Student: The target is the transcription regulator AsnC/Lrp ligand binding domain-containing protein from Candidatus Lokiarchaeota.

Target sequence: MEKIKMSTQDKVVAFILLVTDSVATQQIFHDVKKMDKVKEAHMIYGDYDLIIKVELNNLQEMTAFMMQLRKDFAVKKSSTLITLSEGNSS

Starting minibinder: SNLERIKRDQEEASIFVEFFDSLKQFFKKVVNNPSLSKEERRAYLTQIASALESAISQVKGLLKRNPGNKEYEKDIKEMEEALEKTKKAQ

Here is the predicted structure of the unmutated complex.
């Protein structure tokens, strides 16, 4: 988009930790892997059930992405770790 | 039912509040990173502002469906304060 030429970053990369309904975790894992914006997905042990790596055109898309996850899946809680990379900006 | 809708709205709001917490942390890393150029910092702050605007719009929709909800009012106020801080940092 036009602002990309003024921006020093190409894409926004974030890792999203998800708490899911225990009966739905495997189905959600398989389904999120098919989403175009999801680049990695892993079932994990701990306070969260899934971690996904997403690439978005901008942070504004994150709210729509999170809404889509909630509408399509039984996501109870999420925590988003937005990456900050100097390498993208040079 | 109205009760089911209200519960779904509360769950939706919690996802936006969790994302807002992530944006606040990202804002701090952006403004406190001496390795970012002024252009890089402005680009990240613009993305944070756009994401905040989107989240505010979503929670305002929740408040419209749930008039008088004090938690949504508080969430919106906090997000709007963060948006103004982000705009001033640009």
């Amino acid at each position: 988009m036009e602002k990309i030429k003024m921006s020093t970053q190409d894409k926004v990369v974030a890792f999203i930790l998800l708490v899911t309904d225990s009966v739905a975790t495997q189905q959600i894992f398989h389904d999120v892997k098919k989403m175009d914006k999801v680049k990695e997905a892993h079932m994990i042990y701990g306070d969260y059930d899934l971690i996904i790596k997403v690439e978005l055109n901008n942070l504004q898309e994150m709210t729509a992405f999170m809404m889509q996850l909630r509408k399509d899946f039984a996501v109870k809680k999420s925590s988003t770790l937005i990456t900050l990379s100097e390498g993208n900006s040079s | 039912s109205n009760l089911e809708r209200i519960k779904r709205d509360q769950e939706e709001a919690s996802i936006f509040v969790e994302f807002f917490d992530s944006l606040k942390q990202f804002f701090k890393k952006v403004v406190n990173n001496p390795s970012l150029s002024k252009e890089e910092r402005r680009a990240y702050l613009t993305q944070i502002a756009s994401a905040l605007e989107s989240a505010i719009s979503q929670v305002k929709g929740l408040l419209k469906r749930n008039p008088g909800n004090k938690e949504y009012e508080k969430d919106i106020k906090e997000m709007e304060e963060a948006l103004e801080k982000t705009k001033k940092a640009q």

Tutor: Every structure and outcome here is a computed prediction, not an experimental measurement.

Student: What does F19M do in the binder's first helix?

Tutor: F19 rests against M62 and T63 on a target helix. The mutation is predicted to weaken binding. Methionine keeps M62 but loses T63, suggesting that a flexible chain covers this patch less well than a flat ring. The starting design remains the current lead.

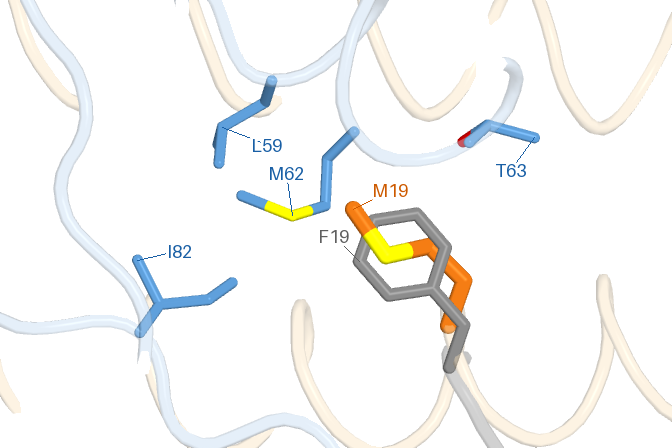
F19M, with the old side chain gray, the new one orange, and target residues L59, M62, T63 and I82 blue. Here and below, any dashes link polar atoms that lie close in one sampled model; the discussion ignores those that don't recur across predictions.

Student: What about S50G, in the second helix?

Tutor: S50 lies against the target's Q60. This candidate scores above the start and becomes the current lead. Glycine only grazes Q60, while binder L23 gains contact with target L59, so removing the side chain may let the helices settle closer.

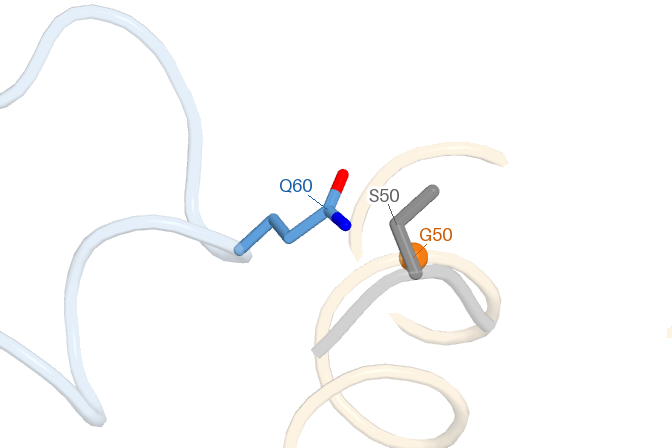
S50G beside target Q60.

Student: And E39W, earlier in that helix?

Tutor: E39 has no lasting contact with the target. Predicted affinity is essentially unchanged, so the current lead stands. Tryptophan finds no steady partner either.

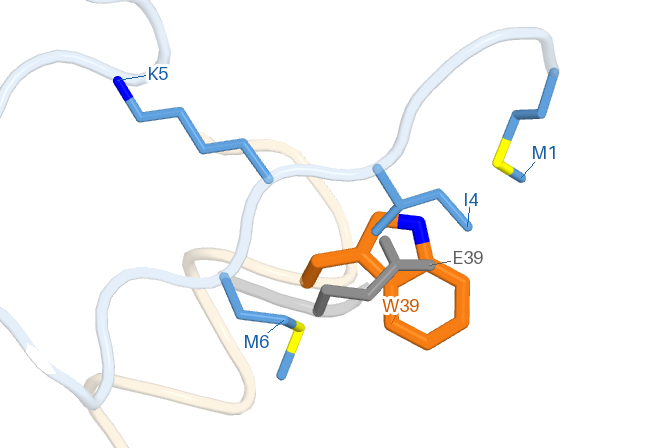
E39W with target M1, I4, K5 and M6.

Student: How does A55W fare?

Tutor: A55, also in the second helix, just brushes target T63. The candidate scores far below the current lead. Tryptophan presses on T63 and some new contacts form elsewhere, but binder S54 loses its hydrogen bond to T63, and binder F19 and L23 leave target L59. The bulky ring probably wedges the interface out of place.

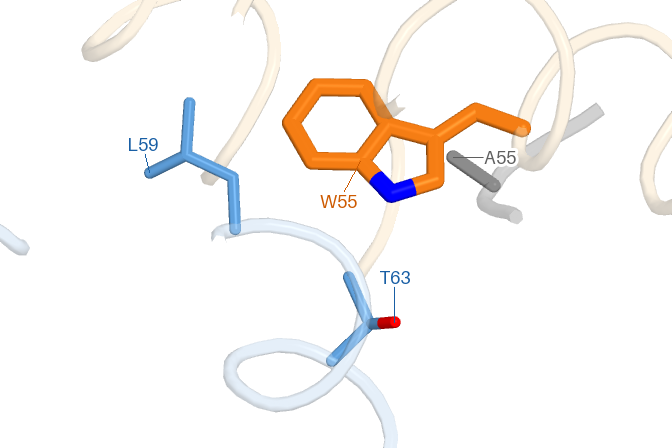
A55W with target L59 and T63.

Student: What happens with E40F?

Tutor: E40, in the second helix, has no stable partner on the target. The candidate scores about level with the current lead and is not kept. The ring reaches E86 and G87 in a target loop, but that peripheral contact seems to add little.

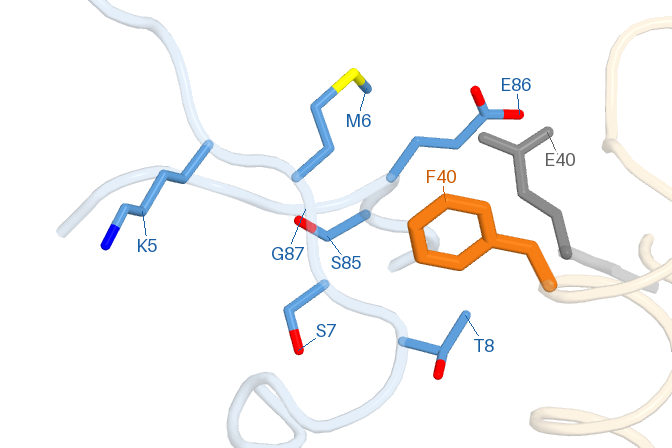
E40F near target K5, M6, S85, E86 and G87.

Student: Suppose E12D, I15F and Q25R come together in the first helix.

Tutor: E12 touches target M67, I15 sits on M66 and R70, and Q25 has no steady contact. Together the mutations are predicted to strengthen binding, and all carry forward. D12 keeps M67 and adds a salt bridge to R70. F15 keeps isoleucine's partners and extends across target V75, K76, K77 and S78, while R25 skims S79 and T80. The added charge pairing and broader packing could both help, but neither is isolated.

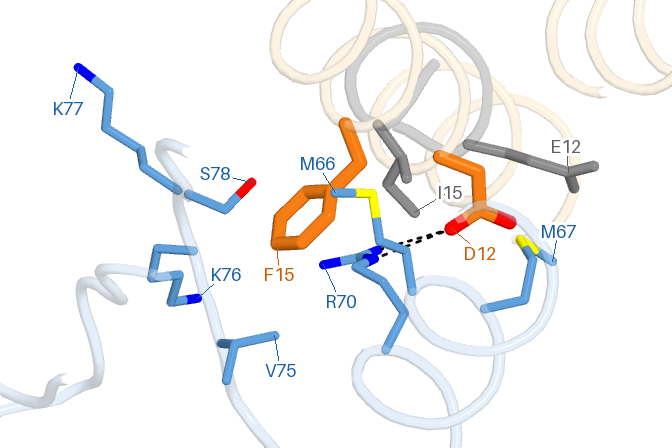
I15F and E12D with target M66, M67, R70 and V75 to S78.

Student: What about F19L, S22T and F26Q along that helix?

Tutor: In the current lead, F19 covers target L59, M62, T63 and M66. S22 hydrogen-bonds to the backbone of target T80, and F26 lies on I82 and L84. Predicted affinity is much lower, and the candidate is dropped. The binder has no reliable modelled placement, so new contacts cannot be described. Losing both aromatic rings may remove too much hydrophobic packing, though no single mutation can be blamed.

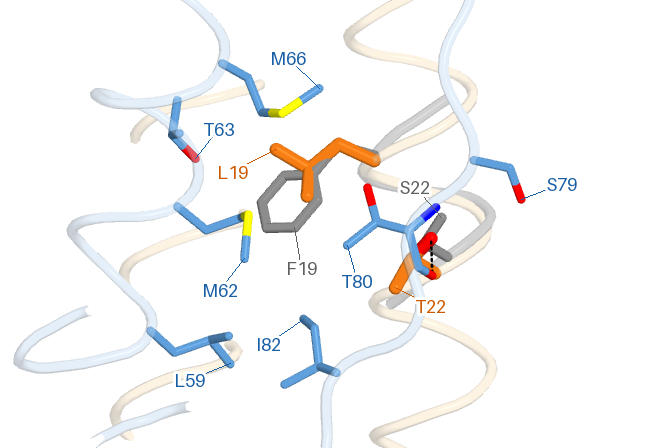
F19L and S22T with target L59, M62, T63, M66, T80 and I82.

Student: And S22G alone?

Tutor: S22 both packs against T80 and bonds to its backbone, on a target strand. The mutation is predicted to weaken binding. Glycine makes only glancing contact with T80 and I82. Binder R25 picks up a bond to the T80 backbone, but binder S54 loses its bond to T63. The serine hydroxyl probably helps hold the binder in register.

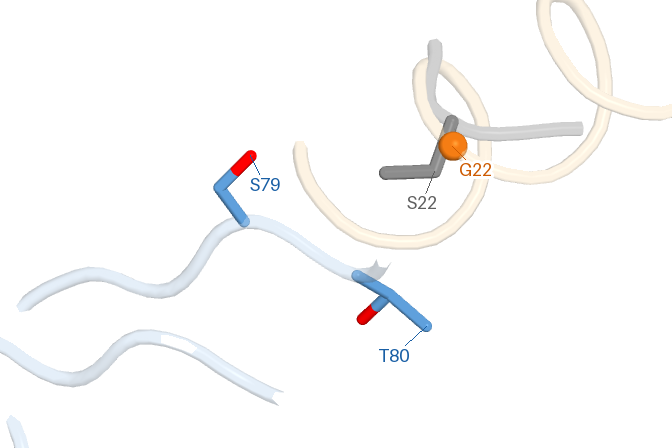
S22G with target S79 and T80.

Student: How about E11Q, F15V and F19L?

Tutor: E11, in the first helix, forms a salt bridge with target R70. F15 spans M66, R70 and V75 to S78, and F19 covers its helical patch. This combination scores below the current lead. Q11 offers R70 only a neutral hydrogen bond, V15 retains just M66, and L19 keeps M62 and T63. Lost charge and reduced coverage are both plausible causes.

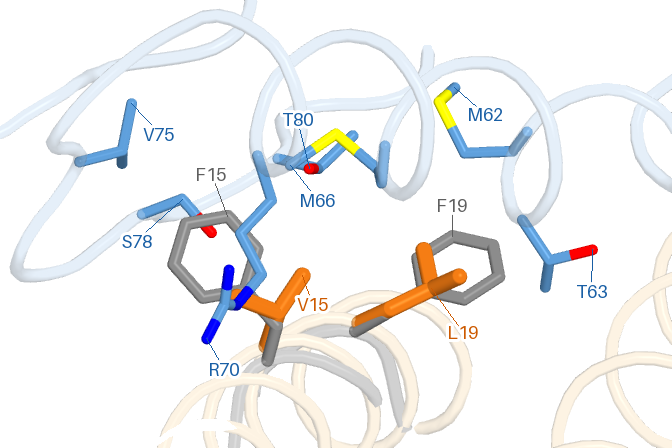
F15V and F19L with target M62, T63, M66, R70, V75 and S78.

Student: What does F16N do?

Tutor: F16, in the first helix, leans on target T63 and M67. With asparagine, predicted affinity is lower. N16 hardly reaches T63 and leaves M67, and binder F19 loses target M66. A small polar amide seems a poor match for methionine's greasy side chain.

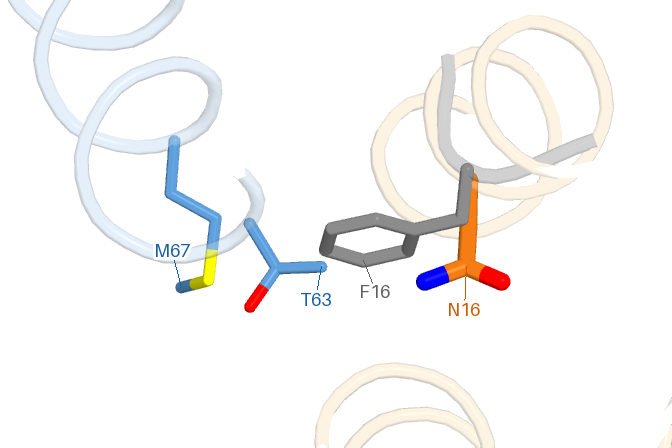
F16N with target T63 and M67.

Student: And S22G combined with Y44R and Q58V?

Tutor: S22 holds target T80. In the second helix, Y44 packs on target L84 and bonds to its backbone, while Q58 lightly touches T63. The set is predicted to weaken binding sharply. G22 again loses its bond, R44 has no steady contact, and V58 meets target M67. The drop exceeds that of S22G alone, perhaps because tyrosine's grip is gone, though Q58V may contribute.

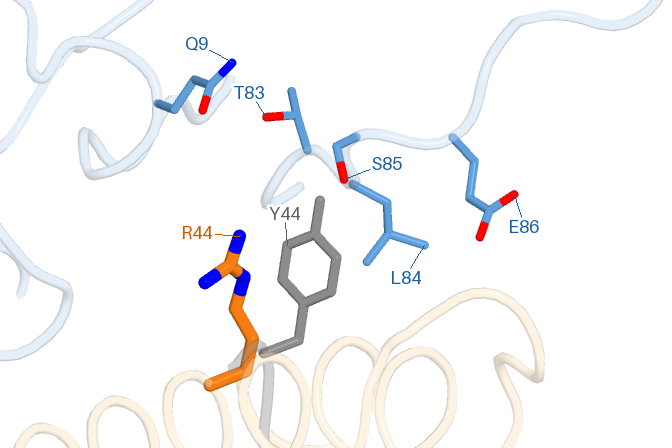
Y44R with target Q9, T83, L84, S85 and E86.

Student: What about D21E?

Tutor: D21, in the first helix, makes no regular contact with the target. The candidate scores above the current lead and replaces it. E21 has no partner either, and binder E18 loses its contact with target K77 and its bond to the S78 backbone. The contacts do not explain this gain.

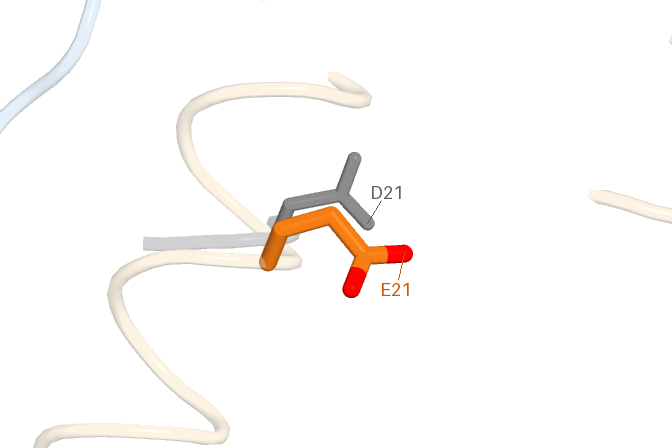
D21E, with no target residue close enough to draw.

Student: How does F19Y compare?

Tutor: F19 now sits on target M62, T63 and M66. Predicted affinity is far lower with tyrosine. It keeps those partners and hydrogen-bonds to T63, but binder F16 loses T63 and D12 loses M67. Making room for the hydroxyl probably disturbs the neighboring packing. With the methionine result, this suggests a snug site suited to a nonpolar ring.

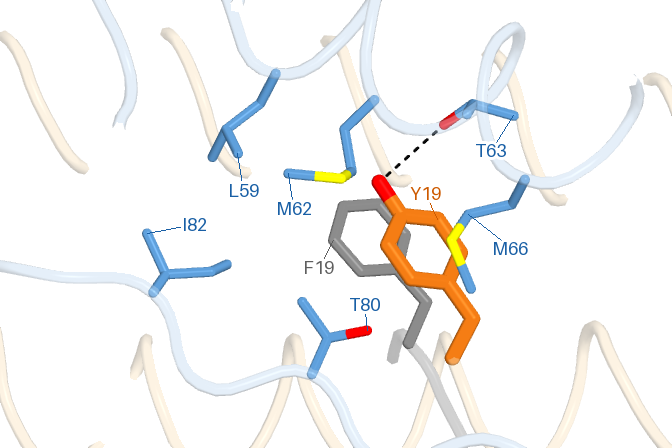
F19Y with target L59, M62, T63, M66, T80 and I82.

Student: And P34K?

Tutor: P34 lies in the loop between the first two binder helices, without steady target contact. This one scores below the current lead. Lysine also finds no partner, and binder S54 loses its bond to the target's Q60 backbone. Proline may stiffen the turn, but the contacts give no direct explanation.

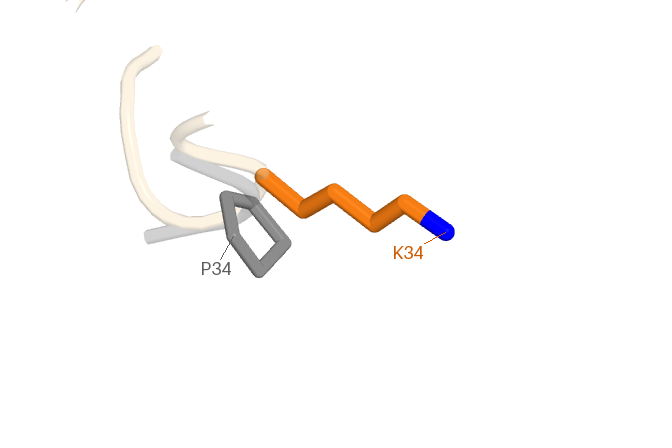
P34K, with no target residue near enough to show.

Student: What happens with K29L?

Tutor: K29, late in the first helix, has no persistent target contact. Leucine is predicted to strengthen binding, giving a new current lead. L29 packs on target L84, and binder Q58 settles onto T63. A nonpolar side chain likely suits L84 better than charged lysine does.

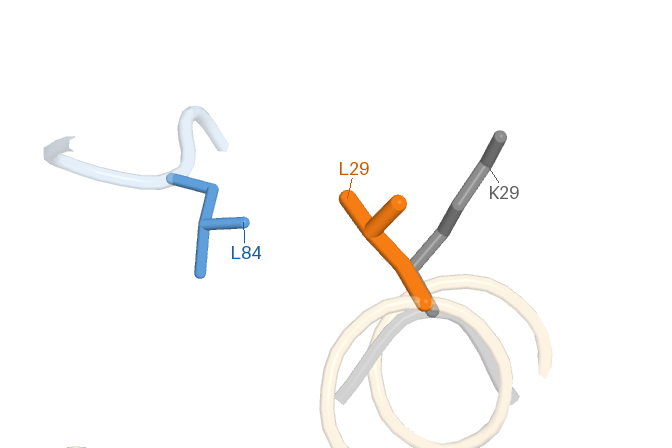
K29L beside target L84.

Student: What about F15L, E40Q and Q58S together?

Tutor: F15 spans target R70 and V75 to S78, E40 now touches M6, and Q58 rests on T63. Predicted affinity is lower, so none is kept. L15 retains only R70, Q40 grazes target E86, and S58 scarcely meets T63. Reduced coverage at position 15 is a plausible cause, as with valine, but both came with other mutations.

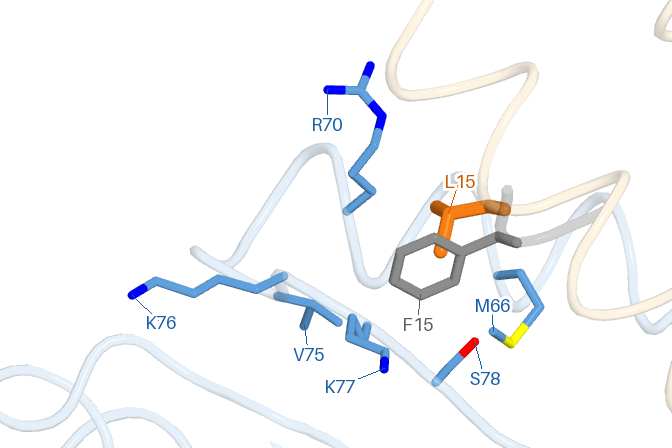
F15L with target M66, R70 and V75 to S78.

Student: Which design is best overall?

Tutor: The K29L candidate, which carries E12D, I15F, D21E, Q25R, K29L and S50G. It scores far above the start, with a confidently predicted interface.

Its sequence: SNLERIKRDQEDASFFVEFFESLKRFFKLVVNNPSLSKEERRAYLTQIAGALESAISQVKGLLKRNPGNKEYEKDIKEMEEALEKTKKAQ

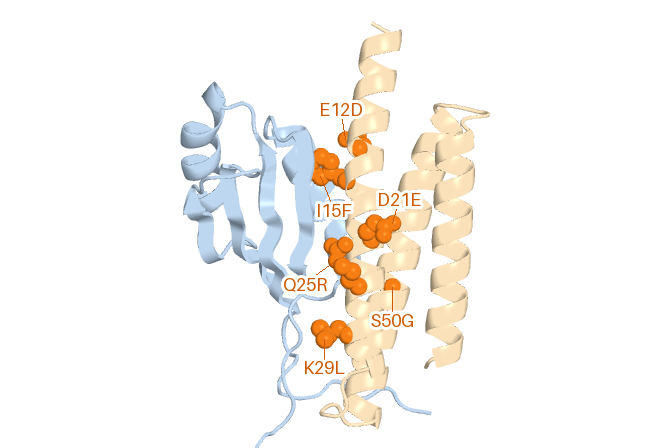
The final complex, with the target pale blue, the binder pale orange, and side chains that differ from the start as orange spheres.

Student: So what does this target want from a binder?

Tutor: The predictions favor phenylalanines at binder positions 16 and 19, covering the target helix from M62 to M67. They also favor F15 reaching toward V75 to S78, and acidic residues at 11 and 12 facing R70, though those changed only in groups. Around target L84 they favor hydrophobic packing from L29 and, less certainly, F26 and Y44.

Serine suits position 22, bonding to the target's T80 backbone, and glycine suits 50, beside Q60. Binder S54's bond to T63 disappears in several lower-scoring candidates, so it looks worth preserving. Away from the interface, the predictions prefer E21 and P34 for unclear reasons. They disfavor bulk at 55, a hydroxyl on the ring at 19, and trading the central rings for smaller or polar side chains, while large aromatics at 39 or 40 offer no clear benefit.